Side-chain replacements in a minibinder against CsgE

A tyrosine lies on the strands of CsgE, with a valine and a leucine close by and a cluster of aspartates just before it in sequence. The site thus offers nonpolar surface beside negative charge. CsgE, the target, is a bacterial component of curli assembly and transport, and the binder is a helical protein of 91 residues. All structures and outcomes described here are computed, and none has been measured.

Target sequence: MRRLLVLALLLLFARPAGVDARRSETEPYRYEQVWGSVIRLLRADYGFPVRDRDRDVGYVLFDYVDRGRSHPGNVQLVRVREGRQEKVRVTLNIPAMPSYIEGMVLERLSRKLRAEFGEPLPPPPEEAPVEEPEEDEDEGEGAADDES

Starting binder sequence: MDLFDVLYQESRELRRAYREIKREARRAGVSEEVLELMRQIVAEMLEIFNAYYERYLRLGDNPENRARLSRDLREVRATFARRARAIVARR

Predicted structure:
Amino acid sequence: MRRLLVLALLLLFARPAGVDARRSETEPYRYEQVWGSVIRLLRADYGFPVRDRDRDVGYVLFDYVDRGRSHPGNVQLVRVREGRQEKVRVTLNIPAMPSYIEGMVLERLSRKLRAEFGEPLPPPPEEAPVEEPEEDEDEGEGAADDES
Amino acid sequence: MDLFDVLYQESRELRRAYREIKREARRAGVSEEVLELMRQIVAEMLEIFNAYYERYLRLGDNPENRARLSRDLREVRATFARRARAIVARR
């Protein structure tokens, strides 16, 4: 219908000049994995204050701290579907810093995801049924009588 | 007081508007696919917020540019709210 076309057209013309889409990386992990790793990367690994976070929108506001000076930054997470695999596009913006700083942080995120979650699983073959990751559904998990 | 404070406050206002409309949409029975589309649009509008902030930062952090940034970001939010509510009203 015409409403989707109008929305796309307005978004294209509303985009300000100078925005560089190359500040993003697509991570082949689940949304919750990427979200958690971003928060830990900023707060624990870098020690950067996180001013605000909105998991539903995938938006994080933080302070990039360098030699006692604070520079505002943000991270955005958007779910992206490639074939049958869900991925997460991560966009990092620290406008007062050179773009290679943004790239270094994104590279460190990628390494952190690999360290925390291992290699991502390949997508299921198309000729095979999709198998959901399932726990052994033994609700009677009889661990209660396993005395060691 | 500075350009970043304007960015921060307006991003909170955009996300507040989004949460209100999402709540209305869920009561109206809007599909999860449409709700995910709204979420993606909000994320893209936050990228537009940052692009406006970078533009005004290059021009200079002064009261006139803070007011202009605030006005521009409020217009983006008003556009989002109008379109998002139209989607909810059609479903």
């Amino acid at each position: 219908m015409r409403r989707l076309l109008v929305l796309a057209l307005l978004l294209l013309f509303a985009r300000p000049a100078g925005v560089d889409a190359r500040r993003s990386e697509t991570e082949p992990y689940r949304y919750e994995q990427v979200w958690g790793s971003v928060i830990r990367l900023l707060r624990a690994d870098y020690g950067f204050p996180v001013r605000d976070r909105d998991r539903d929108v995938g938006y994080v506001l933080f302070d990039y701290v360098d030699r006692g000076r604070s520079h505002p930054g943000n991270v955005q997470l958007v779910r992206v579907r490639e074939g049958r695999q869900e991925k997460v596009r991560v966009t990092l913006n620290i406008p007062a810093m050179p773009s290679y700083i943004e790239g270094m942080v994104l590279e460190r995120l990628s390494r952190k995801l690999r360290a925390e979650f291992g290699e991502p699983l390949p997508p299921p073959p198309e000729e095979a049924p999709v198998e959901e990751p399932e726990e052994d559904e033994d609700e009677g998990e009889g661990a209660a009588d396993d005395e060691s | 007081m500075d350009l970043f404070d304007v960015l921060y406050q307006e991003s909170r206002e955009l996300r507040r508007a989004y949460r209100e409309i999402k709540r209305e949409a869920r009561r109206a029975g809007v599909s999860e696919e449409v709700l995910e589309l709204m979420r993606q649009i909000v994320a893209e509008m936050l990228e537009i917020f940052n692009a406006y902030y970078e533009r005004y930062l290059r021009l200079g952090d002064n009261p006139e540019n803070r007011a202009r940034l605030s006005r521009d970001l409020r217009e983006v939010r008003a556009t989002f709210a109008r379109r998002a509510r139209a989607i909810v009203a059609r479903r």

Each mutant is made from the template, meaning the best design so far, and is compared with it.

1. When R19Y/L57V is put into the binder, predicted affinity rises. On helix 1, R19 forms a salt bridge with target D54, whereas Y19 hydrogen-bonds to D54 and lies against both it and D56. Binder position 57, on helix 2, makes no lasting contact before or after. The pose shifts, and binder N50 gains a hydrogen bond to target Y59. A ring with a polar tip may suit the aspartate cluster, but neither replacement is tested alone. Both enter the template.

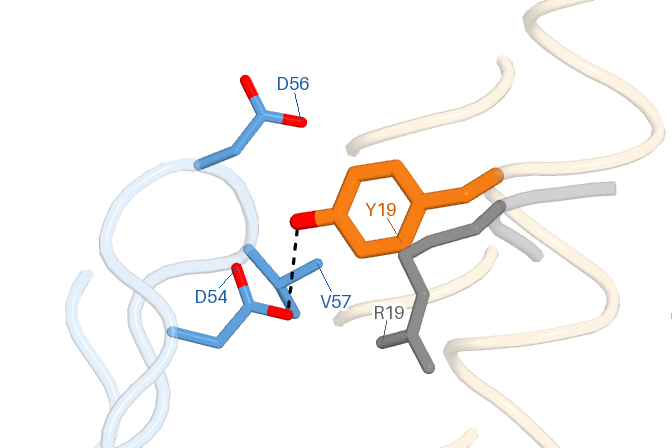
R19Y beside target D54, D56 and V57, with the old side chain in gray, the new one in orange and target residues in blue. Here and below, any dashes link polar atoms that lie close in one sampled model; the description keeps to bonds found in a majority of the models.

2. Calculations indicate that F4I/D5P disfavors complex formation. Near the start of helix 1, F4 rests against target R51, L61 and P72, while I4 reaches only P72. P5 gives up the salt bridge between D5 and target R51. Reduced packing, the missing charge and proline's strain on a helix could each contribute.

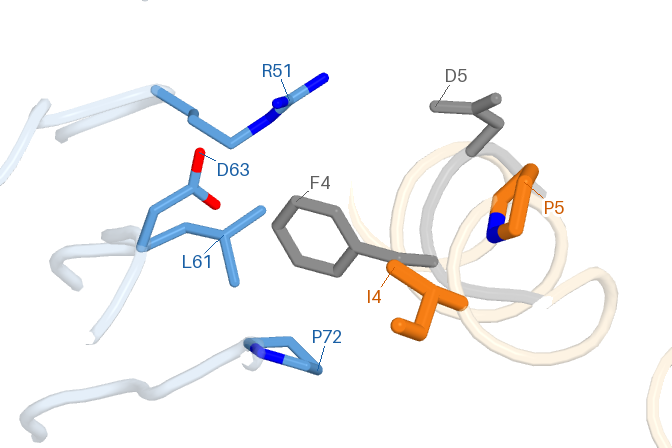
F4I/D5P with target R51, L61, D63 and P72.

3. It would seem that R15H leaves predicted affinity far lower. R15, on helix 1, forms salt bridges with target D52 and D54 and touches target V57, but the mutant cannot be placed reliably. Histidine, shorter and mostly uncharged, is probably unable to span the aspartates.

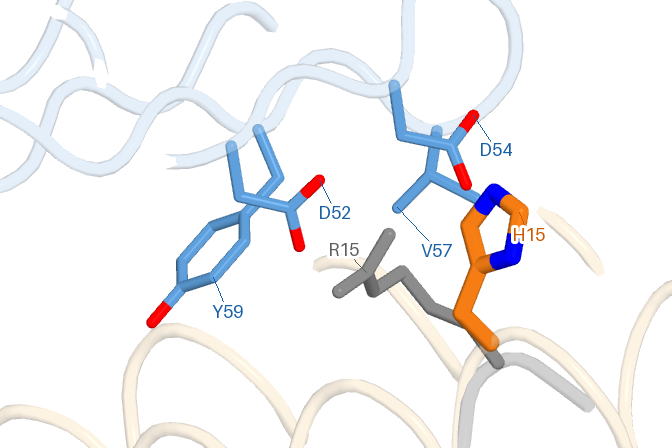
R15H laid onto the template's pose, with target D52, D54, V57 and Y59.

4. With Y18W in the binder, predicted affinity holds. The indole preserves the hydrogen bond from this helix 1 position to target D56 but loses contact with target V57. New packing of binder E47 on target V78 and binder N50 on target N74 may compensate. The template keeps Y18.

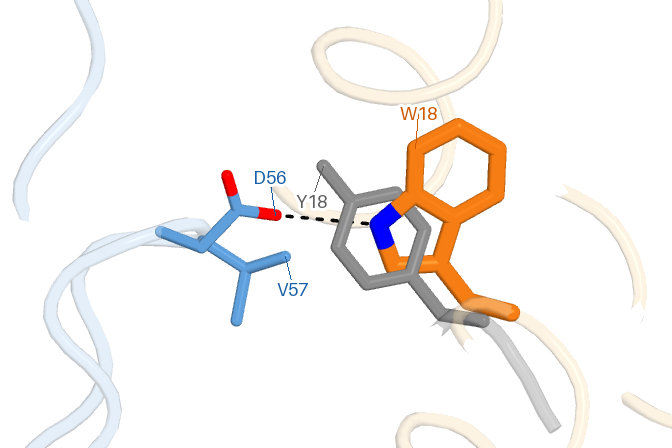
Y18W with target D56 and V57.

5. V42A is calculated to be roughly neutral toward complex formation. V42, on helix 2, sits against target V57, which alanine only grazes. In the shifted pose, binder E36 gains a salt bridge with target R79, perhaps offsetting the loss. The replacement is not carried forward.

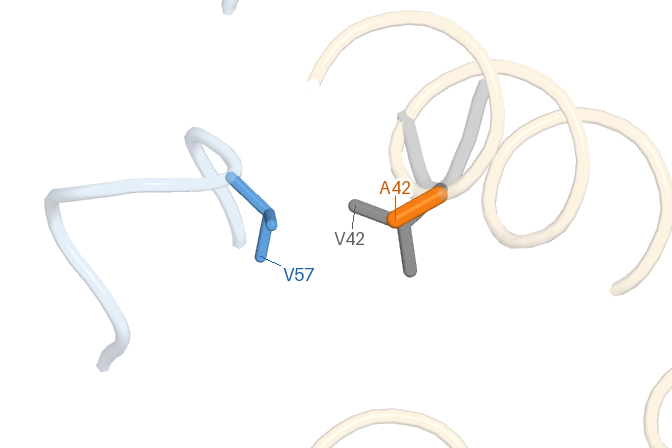
V42A beside target V57, with the old binder laid onto the new pose.

6. F4W appears to leave modelled affinity lower. Tryptophan meets target R51, L61 and P72 just as phenylalanine does, although the pose moves. The contacts do not explain the decline.

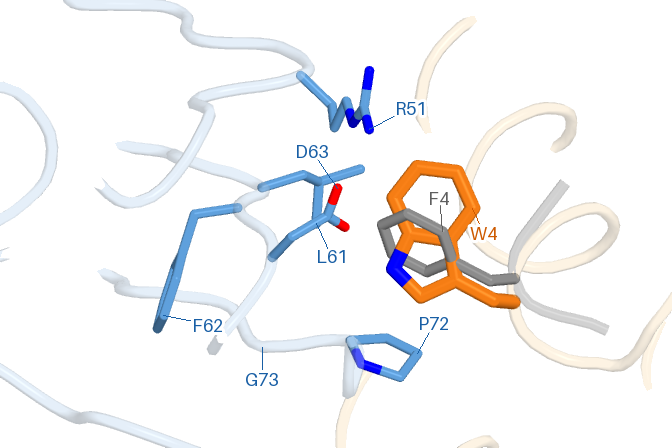
F4W with target R51, L61, D63 and P72.

7. When S11L/I41W is introduced, expected affinity falls. S11, on helix 1, lies against target Y59, whereas leucine meets target L61 instead. Position 41, on helix 2, has no stable contact in either form. Binder N50 loses its hydrogen bond to target Y59, suggesting that added bulk displaces the helices, though either replacement could be responsible.

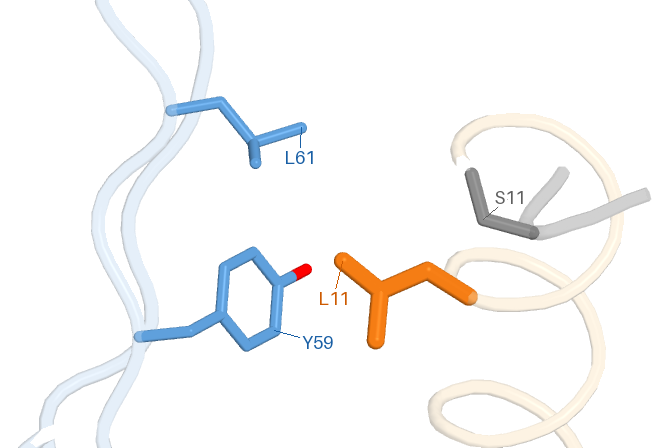
S11L with target Y59 and L61.

8. The calculations indicate that M45L disfavors the complex. M45, on helix 2, has no persistent partner, while leucine reaches target F13 and binder I41 meets target V6 and L9. Binder N50 again loses its bond to target Y59, so the new nonpolar contacts may come at the expense of the fit on the strands.

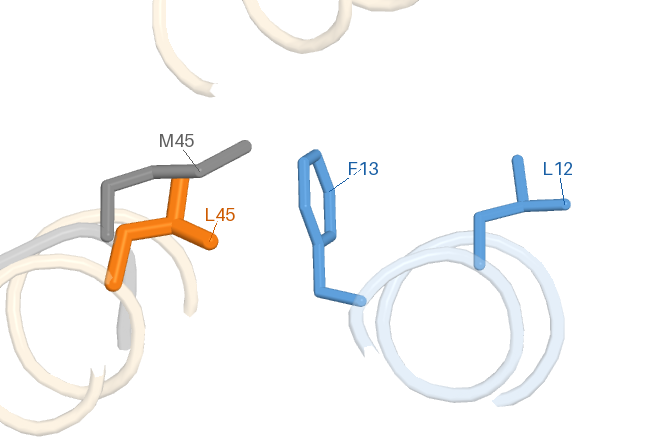
M45L with target L12 and F13.

9. It would seem that Y8H/K22Y lowers predicted affinity. On helix 1, H8 retains the tyrosine's packing against target D52 and L61 and adds a hydrogen bond to D52. Y22, however, forfeits the lysine's salt bridge with target D56, and binder Y18 loses its hydrogen bond to the same aspartate. Release of D56 is a plausible cause, but the replacements are not separated.

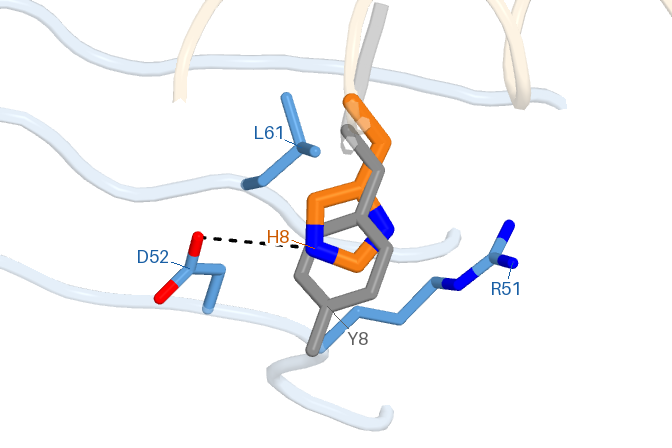
Y8H with target R51, D52 and L61.

10. When Y19F/E54W is put into the binder, predicted affinity falls sharply, and no dependable pose emerges. Phenylalanine lacks the hydroxyl available to Y19 for bonding to target D54, while tryptophan adds bulk where binder E54, on helix 2, meets target P95. Either change might account for the loss.

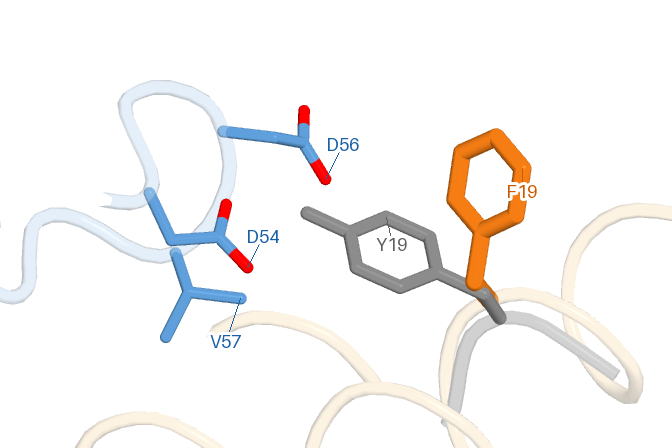
Y19F laid onto the template's pose, with target D54, D56 and V57.

11. F4E/Y8W is computed to disfavor complex formation strongly, and the binder's placement becomes uncertain. In the template, F4 and Y8 together cover target L61. A carboxylate and a larger ring probably fit this patch poorly, though their separate effects are unknown.

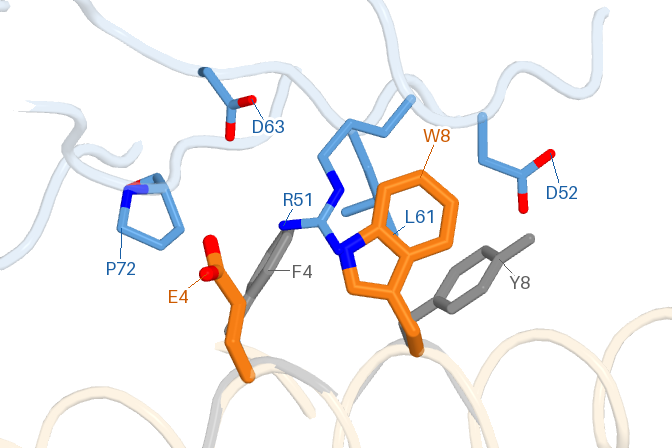
F4E/Y8W laid onto the template's pose, with target R51, D52, L61 and P72.

12. V76W seems to leave computed affinity lower. V76, on helix 3, makes no sustained contact, whereas tryptophan reaches target L11 and A14, and binder A51 and Y52 settle against target P16. These gains do not explain the decline, which may reflect the altered pose.

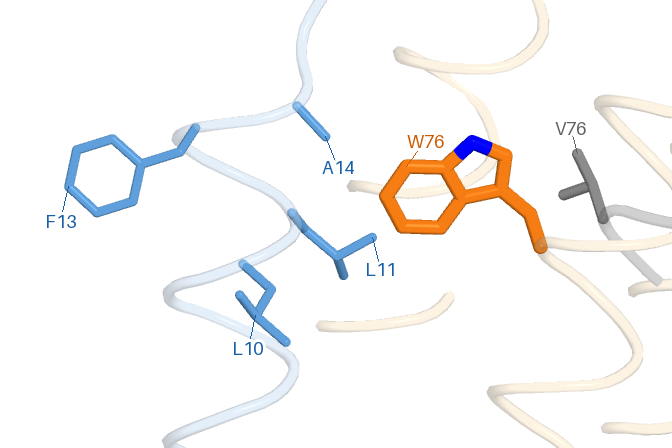
V76W with target L10, L11, F13 and A14.

13. With R15T/L46A in the binder, expected affinity drops steeply, and the model finds no reliable arrangement. Threonine cannot reproduce the salt bridges from R15 to target D52 and D54, and alanine shortens a helix 2 side chain that covers target V57 and Y59. Given R15H, losing the arginine may suffice, so the cost of L46A remains unknown.

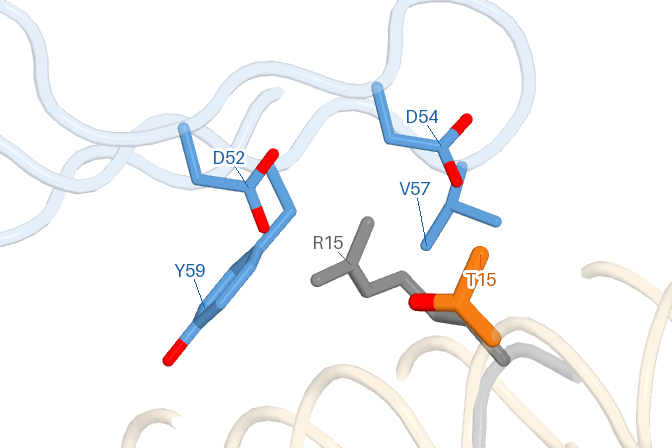
R15T laid onto the template's pose, with target D52, D54, V57 and Y59.

14. Calculations indicate that E33L is about neutral toward complex formation. E33, on helix 2, has no regular partner, and leucine picks up target L5. This peripheral contact apparently adds little, and the template is unchanged.

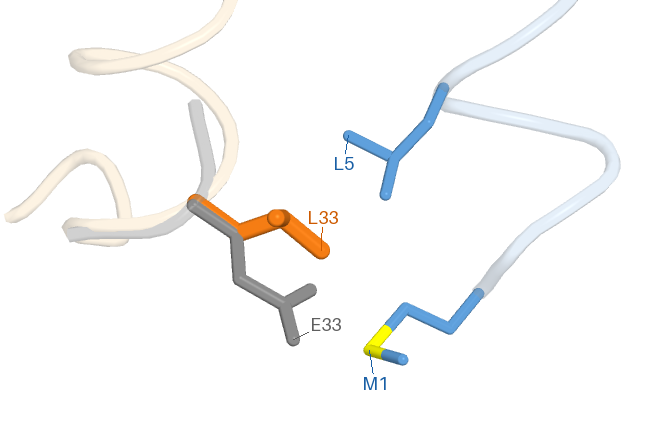
E33L beside target M1 and L5, with the old binder laid onto the new pose.

15. It would seem that A43V leaves predicted affinity far higher. A43, on helix 2, makes a backbone hydrogen bond to target Q76, whereas valine presses against target V57. As the pose shifts, binder N50 gains packing against target Y59 and N74. The branched side chain probably fills out the nonpolar cluster around target V57 and seats the helix more closely. A43V joins the template.

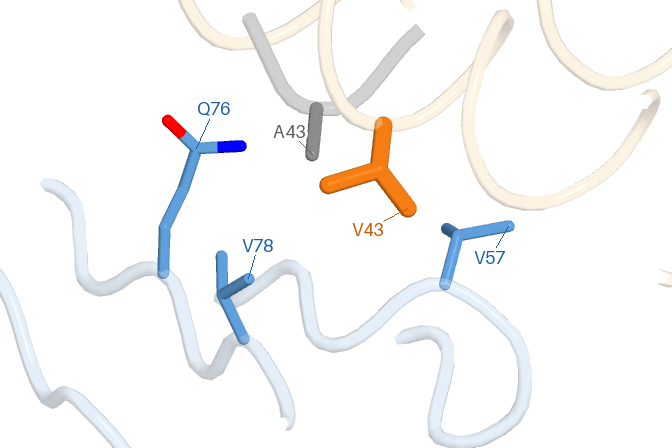
A43V with target V57, Q76 and V78.

16. When N50H is introduced, modelled affinity falls greatly. N50, on helix 2, hydrogen-bonds to target Y59, N74 and Q76. Histidine keeps the bonds to Y59 and N74 but loses Q76 and the packing against Y59. Binder S11, L46 and Y53 also lose contacts, despite gains by Y19 and R39. The compact amide seems to fit this polar niche better than a ring.

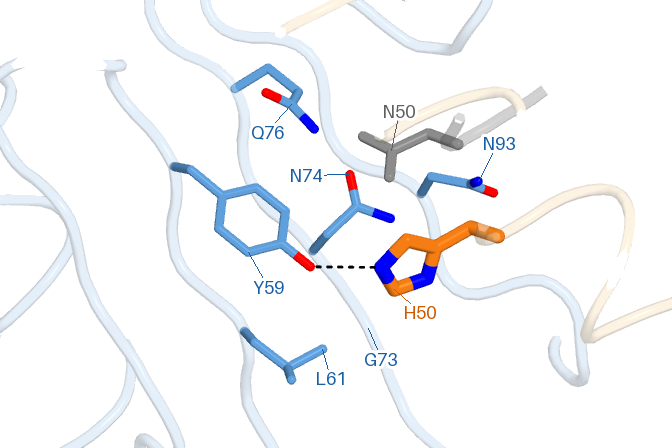
N50H with target Y59, N74, Q76 and N93.

17. F4R is calculated to disfavor the complex strongly. Arginine still touches target P72 and gains a salt bridge with target D63, but it leaves L61 and brings positive charge close to target R51. Further along helix 1, S11 parts from target Y59 and R15 from target V57. Repulsion and lost packing probably outweigh the new ion pair.

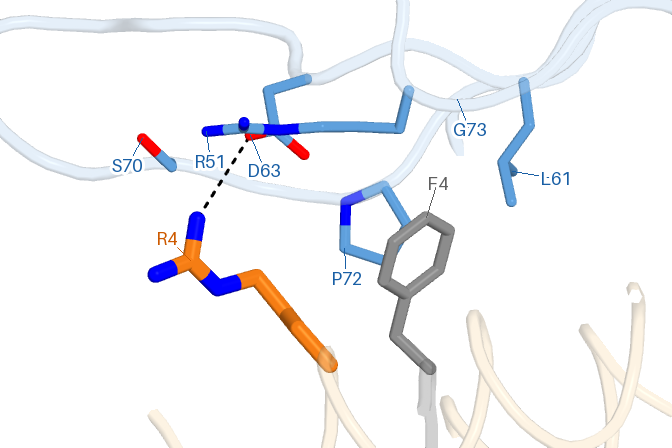
F4R with target R51, L61, D63 and P72.

The best design overall is R19Y/A43V/L57V. It is predicted to bind far better than the starting binder, and its interface is modelled with confidence.

Final binder sequence: MDLFDVLYQESRELRRAYYEIKREARRAGVSEEVLELMRQIVVEMLEIFNAYYERYVRLGDNPENRARLSRDLREVRATFARRARAIVARR

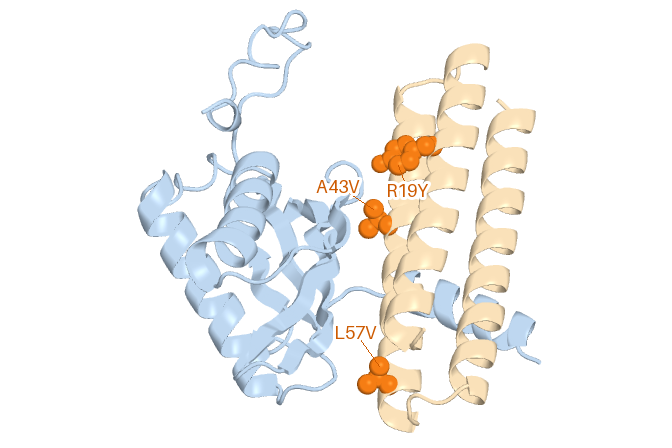
The final complex, with the target in pale blue, the binder in pale orange and the side chains of R19Y/A43V/L57V as orange spheres.

The predictions favor a binder that meets the target's aspartates with positive charges and hydrogen-bond donors from helix 1. R15 pairs with target D52 and D54 and has the clearest support, while Y19 bonds to D54, and Y18 and K22 engage D56. At binder position 4, phenylalanine fares better than tryptophan or arginine, covering target L61 alongside binder Y8. On helix 2, the models favor valine at 43, joining V42 and L46 around target V57, and asparagine at 50 against target Y59, N74 and Q76. Binder position 18 tolerates tryptophan, and position 42 alanine. The predictions argue against shortening binder R15, placing positive charge beside target R51, disturbing the hydrogen bonds of binder N50, and reaching for the target's hydrophobic N-terminal segment, where new contacts from binder positions 33, 45 and 76 bring no predicted gain.